The surface this nanobody covers is a largely helical patch on a Streptomyces recombinase family protein, where greasy side chains lie beside a histidine and an aspartate, with a strand at one edge. All structures here are modelled, and the effects on binding are estimates that no experiment has checked.

Target sequence: MTEQVHGYMRAYPGTPDDEIEADQERMRAWAVGRGWELVEVHEETAEGSLAALDELVEALGRTGARSVLVPSFQHLGTNLVLQAHLVDHLLWTRGAEVHSVGAPR

Starting nanobody: QVQLVESGGGSAQPGGSLRLSCAVSGSELLFFSDGWFRQAPGKQRELVARIKDYDYTTNYADSVKGRFTISRDNGWNTVYLQSNSLKPEDSAVYYCNVLVVAIVDDEVVQYWGQGTQVTVSS

Predicted starting complex, target first:
């Protein structure tokens, strides 16, 4: 059985369409490379909104997926403490590990 | 580099106790949270217990509340799970998970242990 995963990214107004498409494709390619199925990508479309994060949390509960892909950890927040809080939250509330598909370091 | 070493697993009788340990080695780490997951054959990995490094808040799965206690020794970078009143349903591979901020690399990192088997006879 193919492991199912979700994506999460920010796609605020003003972001070039090709940048959004590149992030989506990077997550898809990363999932394919591991034999995983990227079933849904949740996109924040308004600055300051957490609506897509809430949708992600609900979807993880529904699907039981154990992995979330992001283009980079900066999509979770602009500082390391916020990023750590969200990574911790997803793991301990849904059992879902977050993977950054961008540059590793 | 970071290394997690889990120990303390093994066999127990119903009502018995085991103390699991997860020792973390590495330098320039800011620990954010530590905890334990477990996975029984044919089941999904599940949360057992978590402790946050910055305020020592703990969380437990309902199935282990009152029986298991998580604690941390900052001097040895070791997190413990004291598992009392063990039941056959507690049989699983237990995994340590550590969330850190790697100061040198300026990034958030999770580490998983290799797993340690706990078997409670039926």

Residues are numbered sequentially along each chain, without an antibody numbering scheme. Each candidate mutates the template, meaning the best design so far, and is compared with it.

## Candidate 1: the base of CDR3

Q: The binder's Asn97 only brushes the target's Leu91 and Trp92. What does N97G do?

A: Predicted affinity is lower. Gly97 loses that touch, although the binder's Asp106 now meets the target's Leu80 and its Gln110 hydrogen-bonds to the target's Val98 backbone. Glycine may leave the loop's base too flexible.

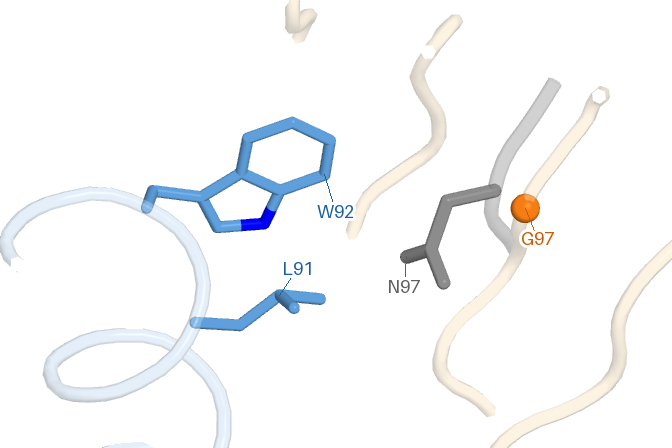
N97G beside Leu91 and Trp92, with the old side chain gray, the new residue orange and the target's residues blue. Throughout, dashed lines are the polar contacts of just the one model drawn; the text counts only contacts that most of the models share.

## Candidate 2: a ring in CDR2

Q: The binder's Tyr54 rests against the target's His85. How does the smaller, polar replacement Y54N fare?

A: It is predicted to be neutral, and the template stays. Asn54 makes no lasting contact, which suggests the tyrosine's contact contributes little.

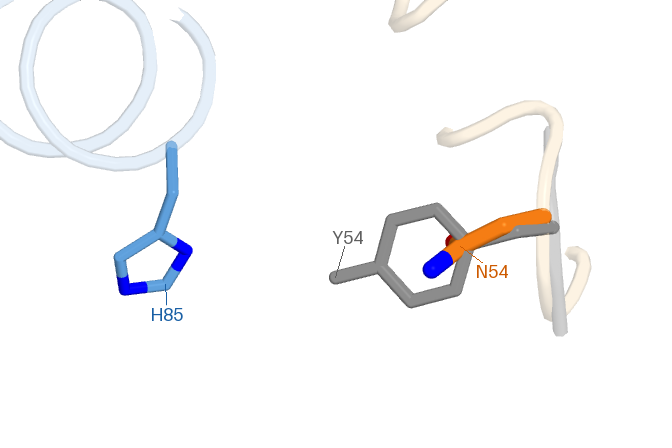
Y54N near the target's His85.

## Candidate 3: two lysines

Q: The binder's Arg50 lies against the target's Trp92 and forms a salt bridge with Asp88, while its Leu99 in CDR3 sits on Ala84 and Asp88. What follows from R50K with L99K?

A: The candidate comes out far behind in the prediction, with no reliable binding arrangement. Lysine keeps arginine's charge but lacks its flat, multiply hydrogen-bonding tip, and at position 99 it brings charge to a largely nonpolar spot. Either could be responsible.

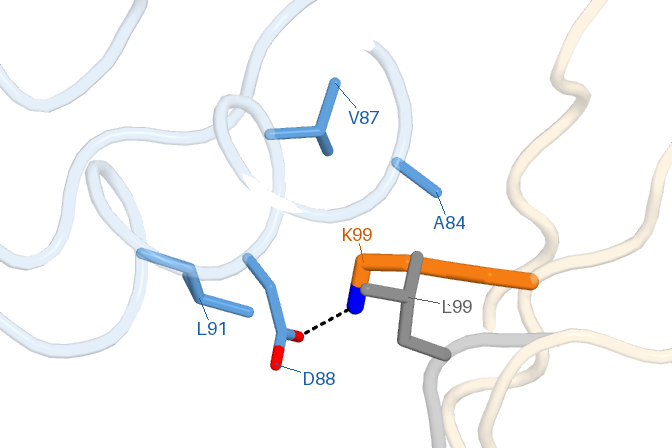
L99K with the target's Ala84, Val87, Asp88 and Leu91.

## Candidate 4: two acids in CDR3

Q: The binder's Asp106 and Glu107 graze the target's Leu80, and Glu107 also grazes Pro104. Do the hydrophobic replacements D106F and E107M matter?

A: Predicted affinity is about the same, so neither is kept. Phe106 settles on Leu80, and Met107 on the target's Pro104 and Arg105. The target's Trp92 trades the binder's Phe37 for Asn59. These added contacts may be too peripheral to count.

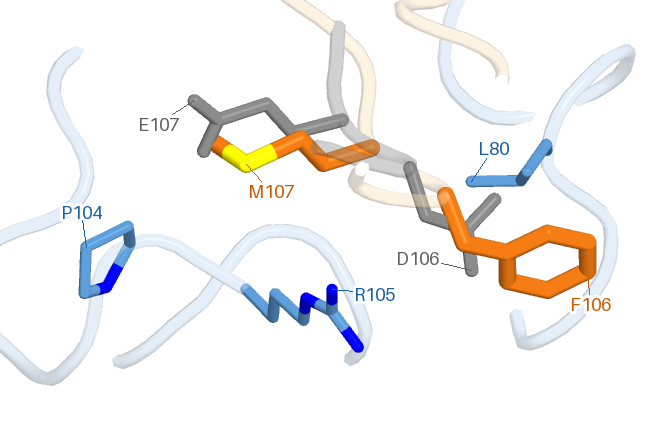
E107M and D106F with the target's Leu80, Pro104 and Arg105.

## Candidate 5: similar side chains

Q: The binder's Arg50 engages the target's Asp88 and Trp92, its Leu99 touches Ala84 and Asp88, and its Asp105 has no regular partner. What about R50K, L99I and D105N together?

A: The set is expected to hurt, and the binder's placement becomes uncertain. Even conservative swaps may disturb the fit around Asp88, though no single mutation can be blamed.

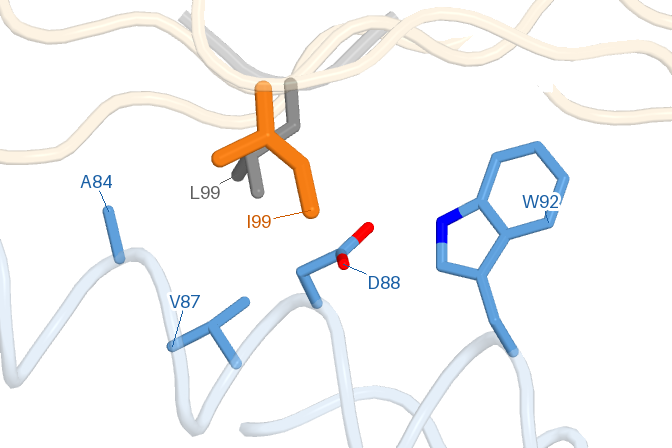
L99I with the target's Ala84, Val87, Asp88 and Trp92.

## Candidate 6: a hydroxyl in CDR2

Q: Y54F removes only the hydroxyl from the binder's Tyr54, which leans on the target's His85. Does the prediction move?

A: Predicted affinity is essentially unchanged, and the template stands. Phe54 no longer holds that contact, and the binder's Trp112 leaves the target's Leu91. Position 54 again appears tolerant.

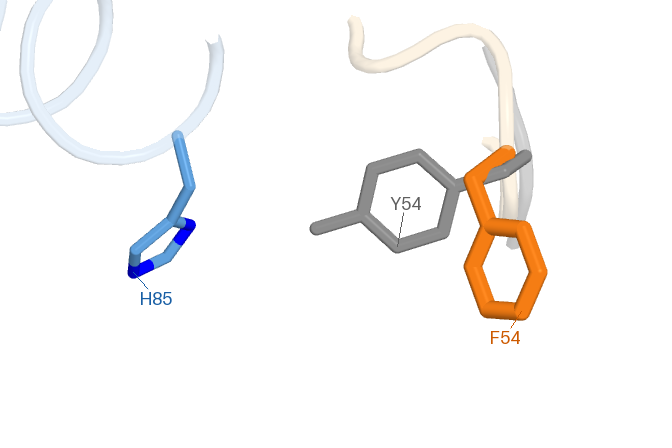
Y54F near the target's His85.

## Candidate 7: one more carbon

Q: The binder's Val101, in CDR3, just reaches the target's Leu80. What does V101I bring?

A: Predicted affinity is higher, and this becomes the template. Ile101 nestles against the target's Leu80, Val81 and Ala84, so the extra carbon probably fills hydrophobic space that valine leaves open. Elsewhere, the binder's Arg50 gains a hydrogen bond to the Asp88 backbone, Asn59 replaces Phe37 against the target's Trp92, and Trp112 leaves Leu91.

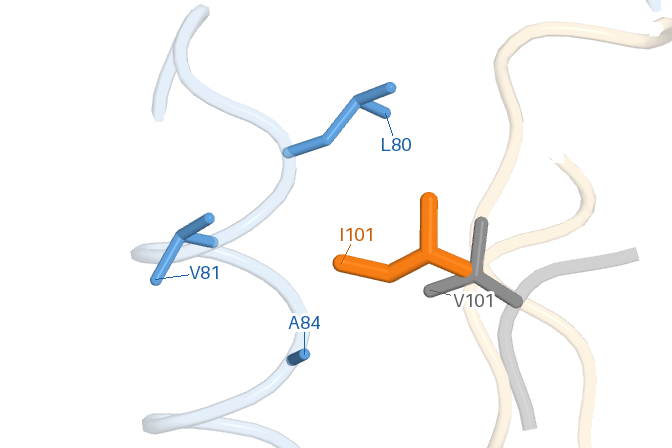
V101I with the target's Leu80, Val81 and Ala84.

## Candidate 8: CDR1 and CDR2

Q: The binder's Phe32 covers the target's Ala84, His85 and Asp88, and its Asn59 touches Trp92. How do F32S and N59Y fare?

A: The pair is predicted to be strongly deleterious, and the model cannot place the binder with confidence. Serine probably leaves a gap over the helix, but tyrosine could also crowd Trp92.

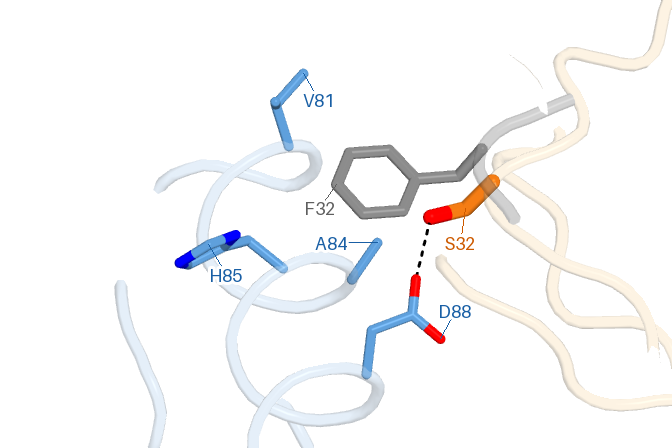
F32S with the target's Val81, Ala84, His85 and Asp88.

## Candidate 9: two arginines

Q: The binder's Leu99 contacts the target's Ala84, Val87 and Asp88, and its Ile101 contacts Leu80, Val81 and Ala84. With an aspartate nearby, what do L99R and I101R do?

A: Predicted affinity is much lower, and no dependable complex emerges. Burying long, charged side chains against this mostly nonpolar face likely costs more than pairing with Asp88 could repay.

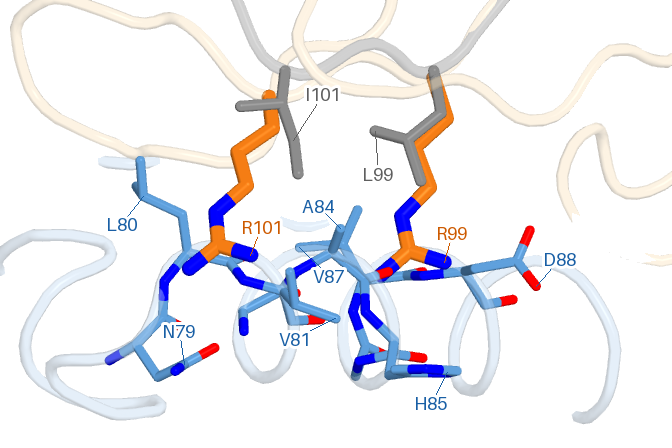
I101R and L99R laid onto the template's pose, along the target's Asn79 to Asp88.

## Candidate 10: across the interface

Q: The binder's Arg50 holds the target's Asp88 and Trp92, its Asn97 skims Leu91, and its Val108 sits among Phe73, Leu80, Gln83 and Ala84. What comes of R50Q, N97P and V108I?

A: This candidate comes out behind in the prediction. Gln50 keeps Trp92 but loses Asp88, Ile108 loses Phe73, and Pro97 lies against Leu91 and Trp92. The binder's Phe37 and Trp112 gain contacts while Asn59 and Gln110 lose theirs. The missing salt bridge is a plausible cause, though it is not isolated.

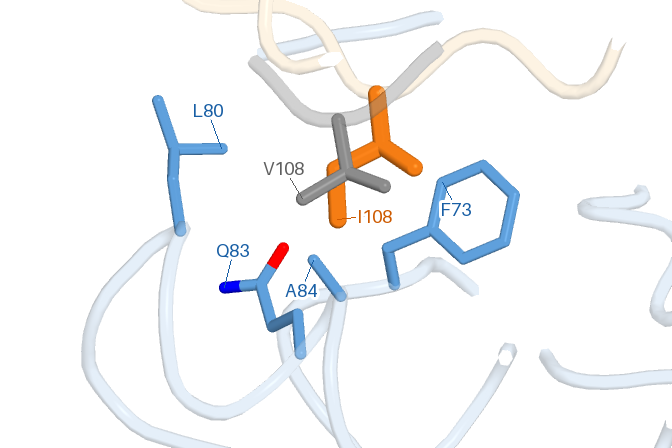
V108I with the target's Phe73, Leu80, Gln83 and Ala84.

## Candidate 11: a hydrogen bond from CDR1

Q: The binder's Ser33 hydrogen-bonds to the target's Asp88. Asparagine can also donate such a bond, so how does S33N compare?

A: It is expected to hurt. Asn33 keeps the bond and presses against Asp88, but the binder's Arg50 loses its bond to that residue's backbone. The larger side chain may crowd a tight site.

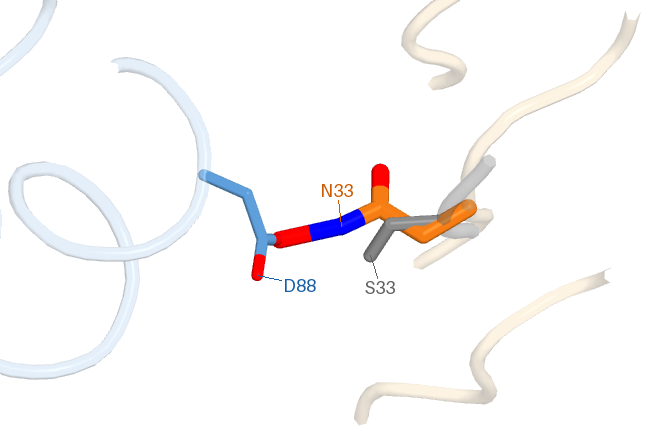
S33N beside the target's Asp88.

## Candidate 12: CDR1 and CDR3

Q: The binder's Phe32 spans the target's Ala84, His85 and Asp88, its Glu107 brushes Leu80 and Arg105, and its Gln110 meets Val87. What is the effect of F32Y, E107A and Q110L?

A: The trio is predicted to be beneficial, and all of it enters the template. Tyr32 keeps the ring's contacts and adds a hydrogen bond to His85. Leu110 lies against the target's Leu91 and Glu97, while Ala107 still grazes Leu80. The binder's Arg45 gains a bond to the target's Gly95 backbone, and Arg50 loses its backbone bond to Asp88. Tyrosine's hydroxyl and leucine's nonpolar surface may both contribute, but their shares are unknown.

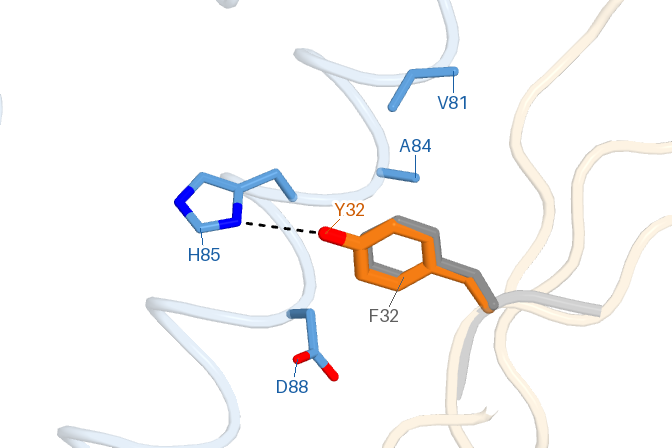
F32Y with the target's Val81, Ala84, His85 and Asp88.

## Candidate 13: size and branching

Q: The binder's Ser33 bonds to the target's Asp88, its Val108 touches Phe73, Leu80, Gln83 and Ala84, and its Leu110 touches Leu91 and Glu97. Where do S33L, V108A and L110I lead?

A: Predicted affinity is far lower, without a trustworthy docking position. Leucine's side chain cannot hydrogen-bond to Asp88, alanine fills less space than valine, and isoleucine branches differently from leucine. Any of these might contribute.

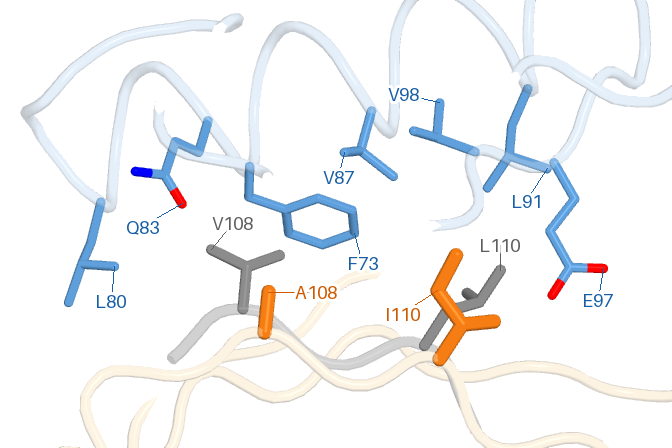
V108A and L110I laid onto the template's pose, with target residues including Phe73, Leu80, Leu91 and Glu97.

## Candidate 14: two loop positions

Q: In this template, neither Tyr54 nor Ile103 of the binder keeps in touch with the target. What do Y54A and I103P do?

A: They come out ahead in the prediction and are carried forward. Ala54 makes no contact, Pro103 lightly touches the target's Leu80, and the binder's Arg45 loses its bond to Gly95. The contacts do not explain the gain, though proline might steady CDR3.

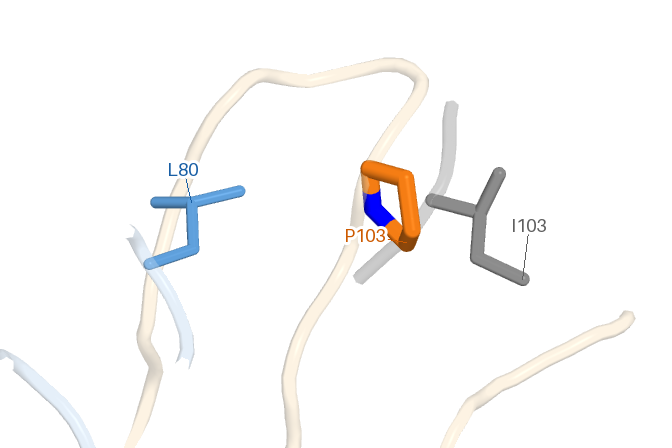
I103P near the target's Leu80.

## Candidate 15: a ring in CDR3

Q: The binder's Leu99 fits against the target's Ala84, Val87 and Asp88. How does the larger hydrophobic side chain of L99F fare?

A: It is expected to hurt badly, and the model finds no convincing arrangement. This lone mutation suggests that shape matters here, with the rigid ring probably too bulky for the space.

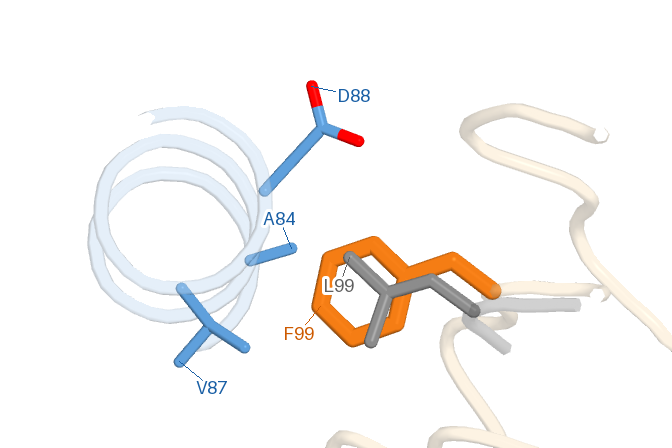
L99F with the target's Ala84, Val87 and Asp88.

## Candidate 16: along CDR3

Q: The binder's Leu99 touches the target's Ala84, Val87 and Asp88, while its Val100 and Ala102 have no consistent partners. What happens with L99I, V100E and A102N?

A: Predicted affinity is lower, so the template is retained. Ile99 keeps Val87 and Asp88 but loses Ala84. Glu100 makes no contact, Asn102 skims the target's Leu80, and the binder's Leu110 shifts from Leu91 to Val87. Isoleucine may fit less well, or the polar substitutions may unsettle the loop.

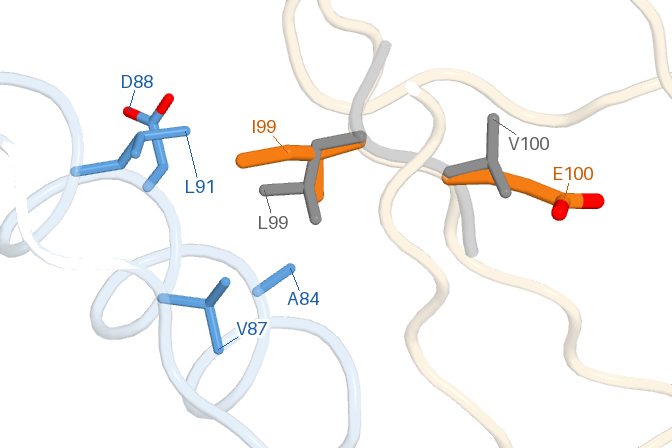
L99I and V100E with the target's Ala84, Val87, Asp88 and Leu91.

## What the target wants

The best design is candidate 14, carrying F32Y, Y54A, V101I, I103P, E107A and Q110L. It comes out far ahead of the start in the prediction, and its modelled interface is moderately confident.

Final nanobody: QVQLVESGGGSAQPGGSLRLSCAVSGSELLFYSDGWFRQAPGKQRELVARIKDADYTTNYADSVKGRFTISRDNGWNTVYLQSNSLKPEDSAVYYCNVLVIAPVDDAVVLYWGQGTQVTVSS

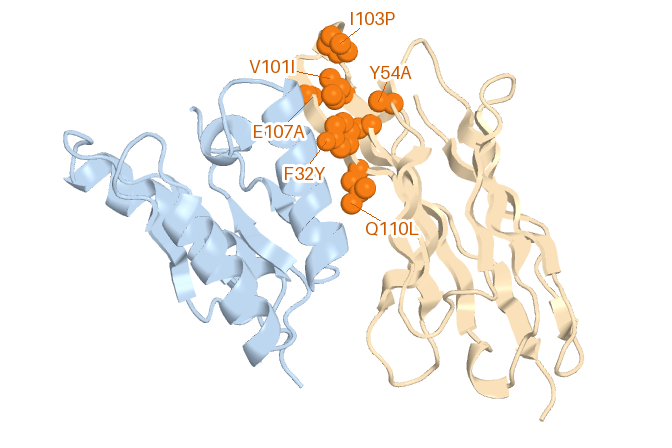
The final complex, with the target pale blue, the binder pale orange and side chains that differ from the start as orange spheres.

The predictions favor closely fitted aliphatic side chains on the target's helical face. The binder's Leu99, Ile101 and Val108 surround Ala84, with isoleucine at 101 the clearest single gain, and Leu110 extends the cover to Leu91. An aromatic ring at binder position 32 lies over the helix, where tyrosine can also bond to His85.

The target's Asp88 appears best served by a small donor, the binder's Ser33, and a salt bridge from Arg50. The framework completes the modelled interface: Phe37 and Leu47 meet the target's Leu91 and Trp92, Arg45 and Trp112 engage Glu97, and Gln44 and Arg45 reach Arg66.

The predictions disfavor phenylalanine at binder position 99, asparagine at 33 and glycine at 97. Combined mutations also caution against charge at 99 or 101, shrinking 32 or 108, and replacing Arg50. Position 54 appears tolerant, and adding hydrophobic bulk at 106 and 107 brings no predicted gain.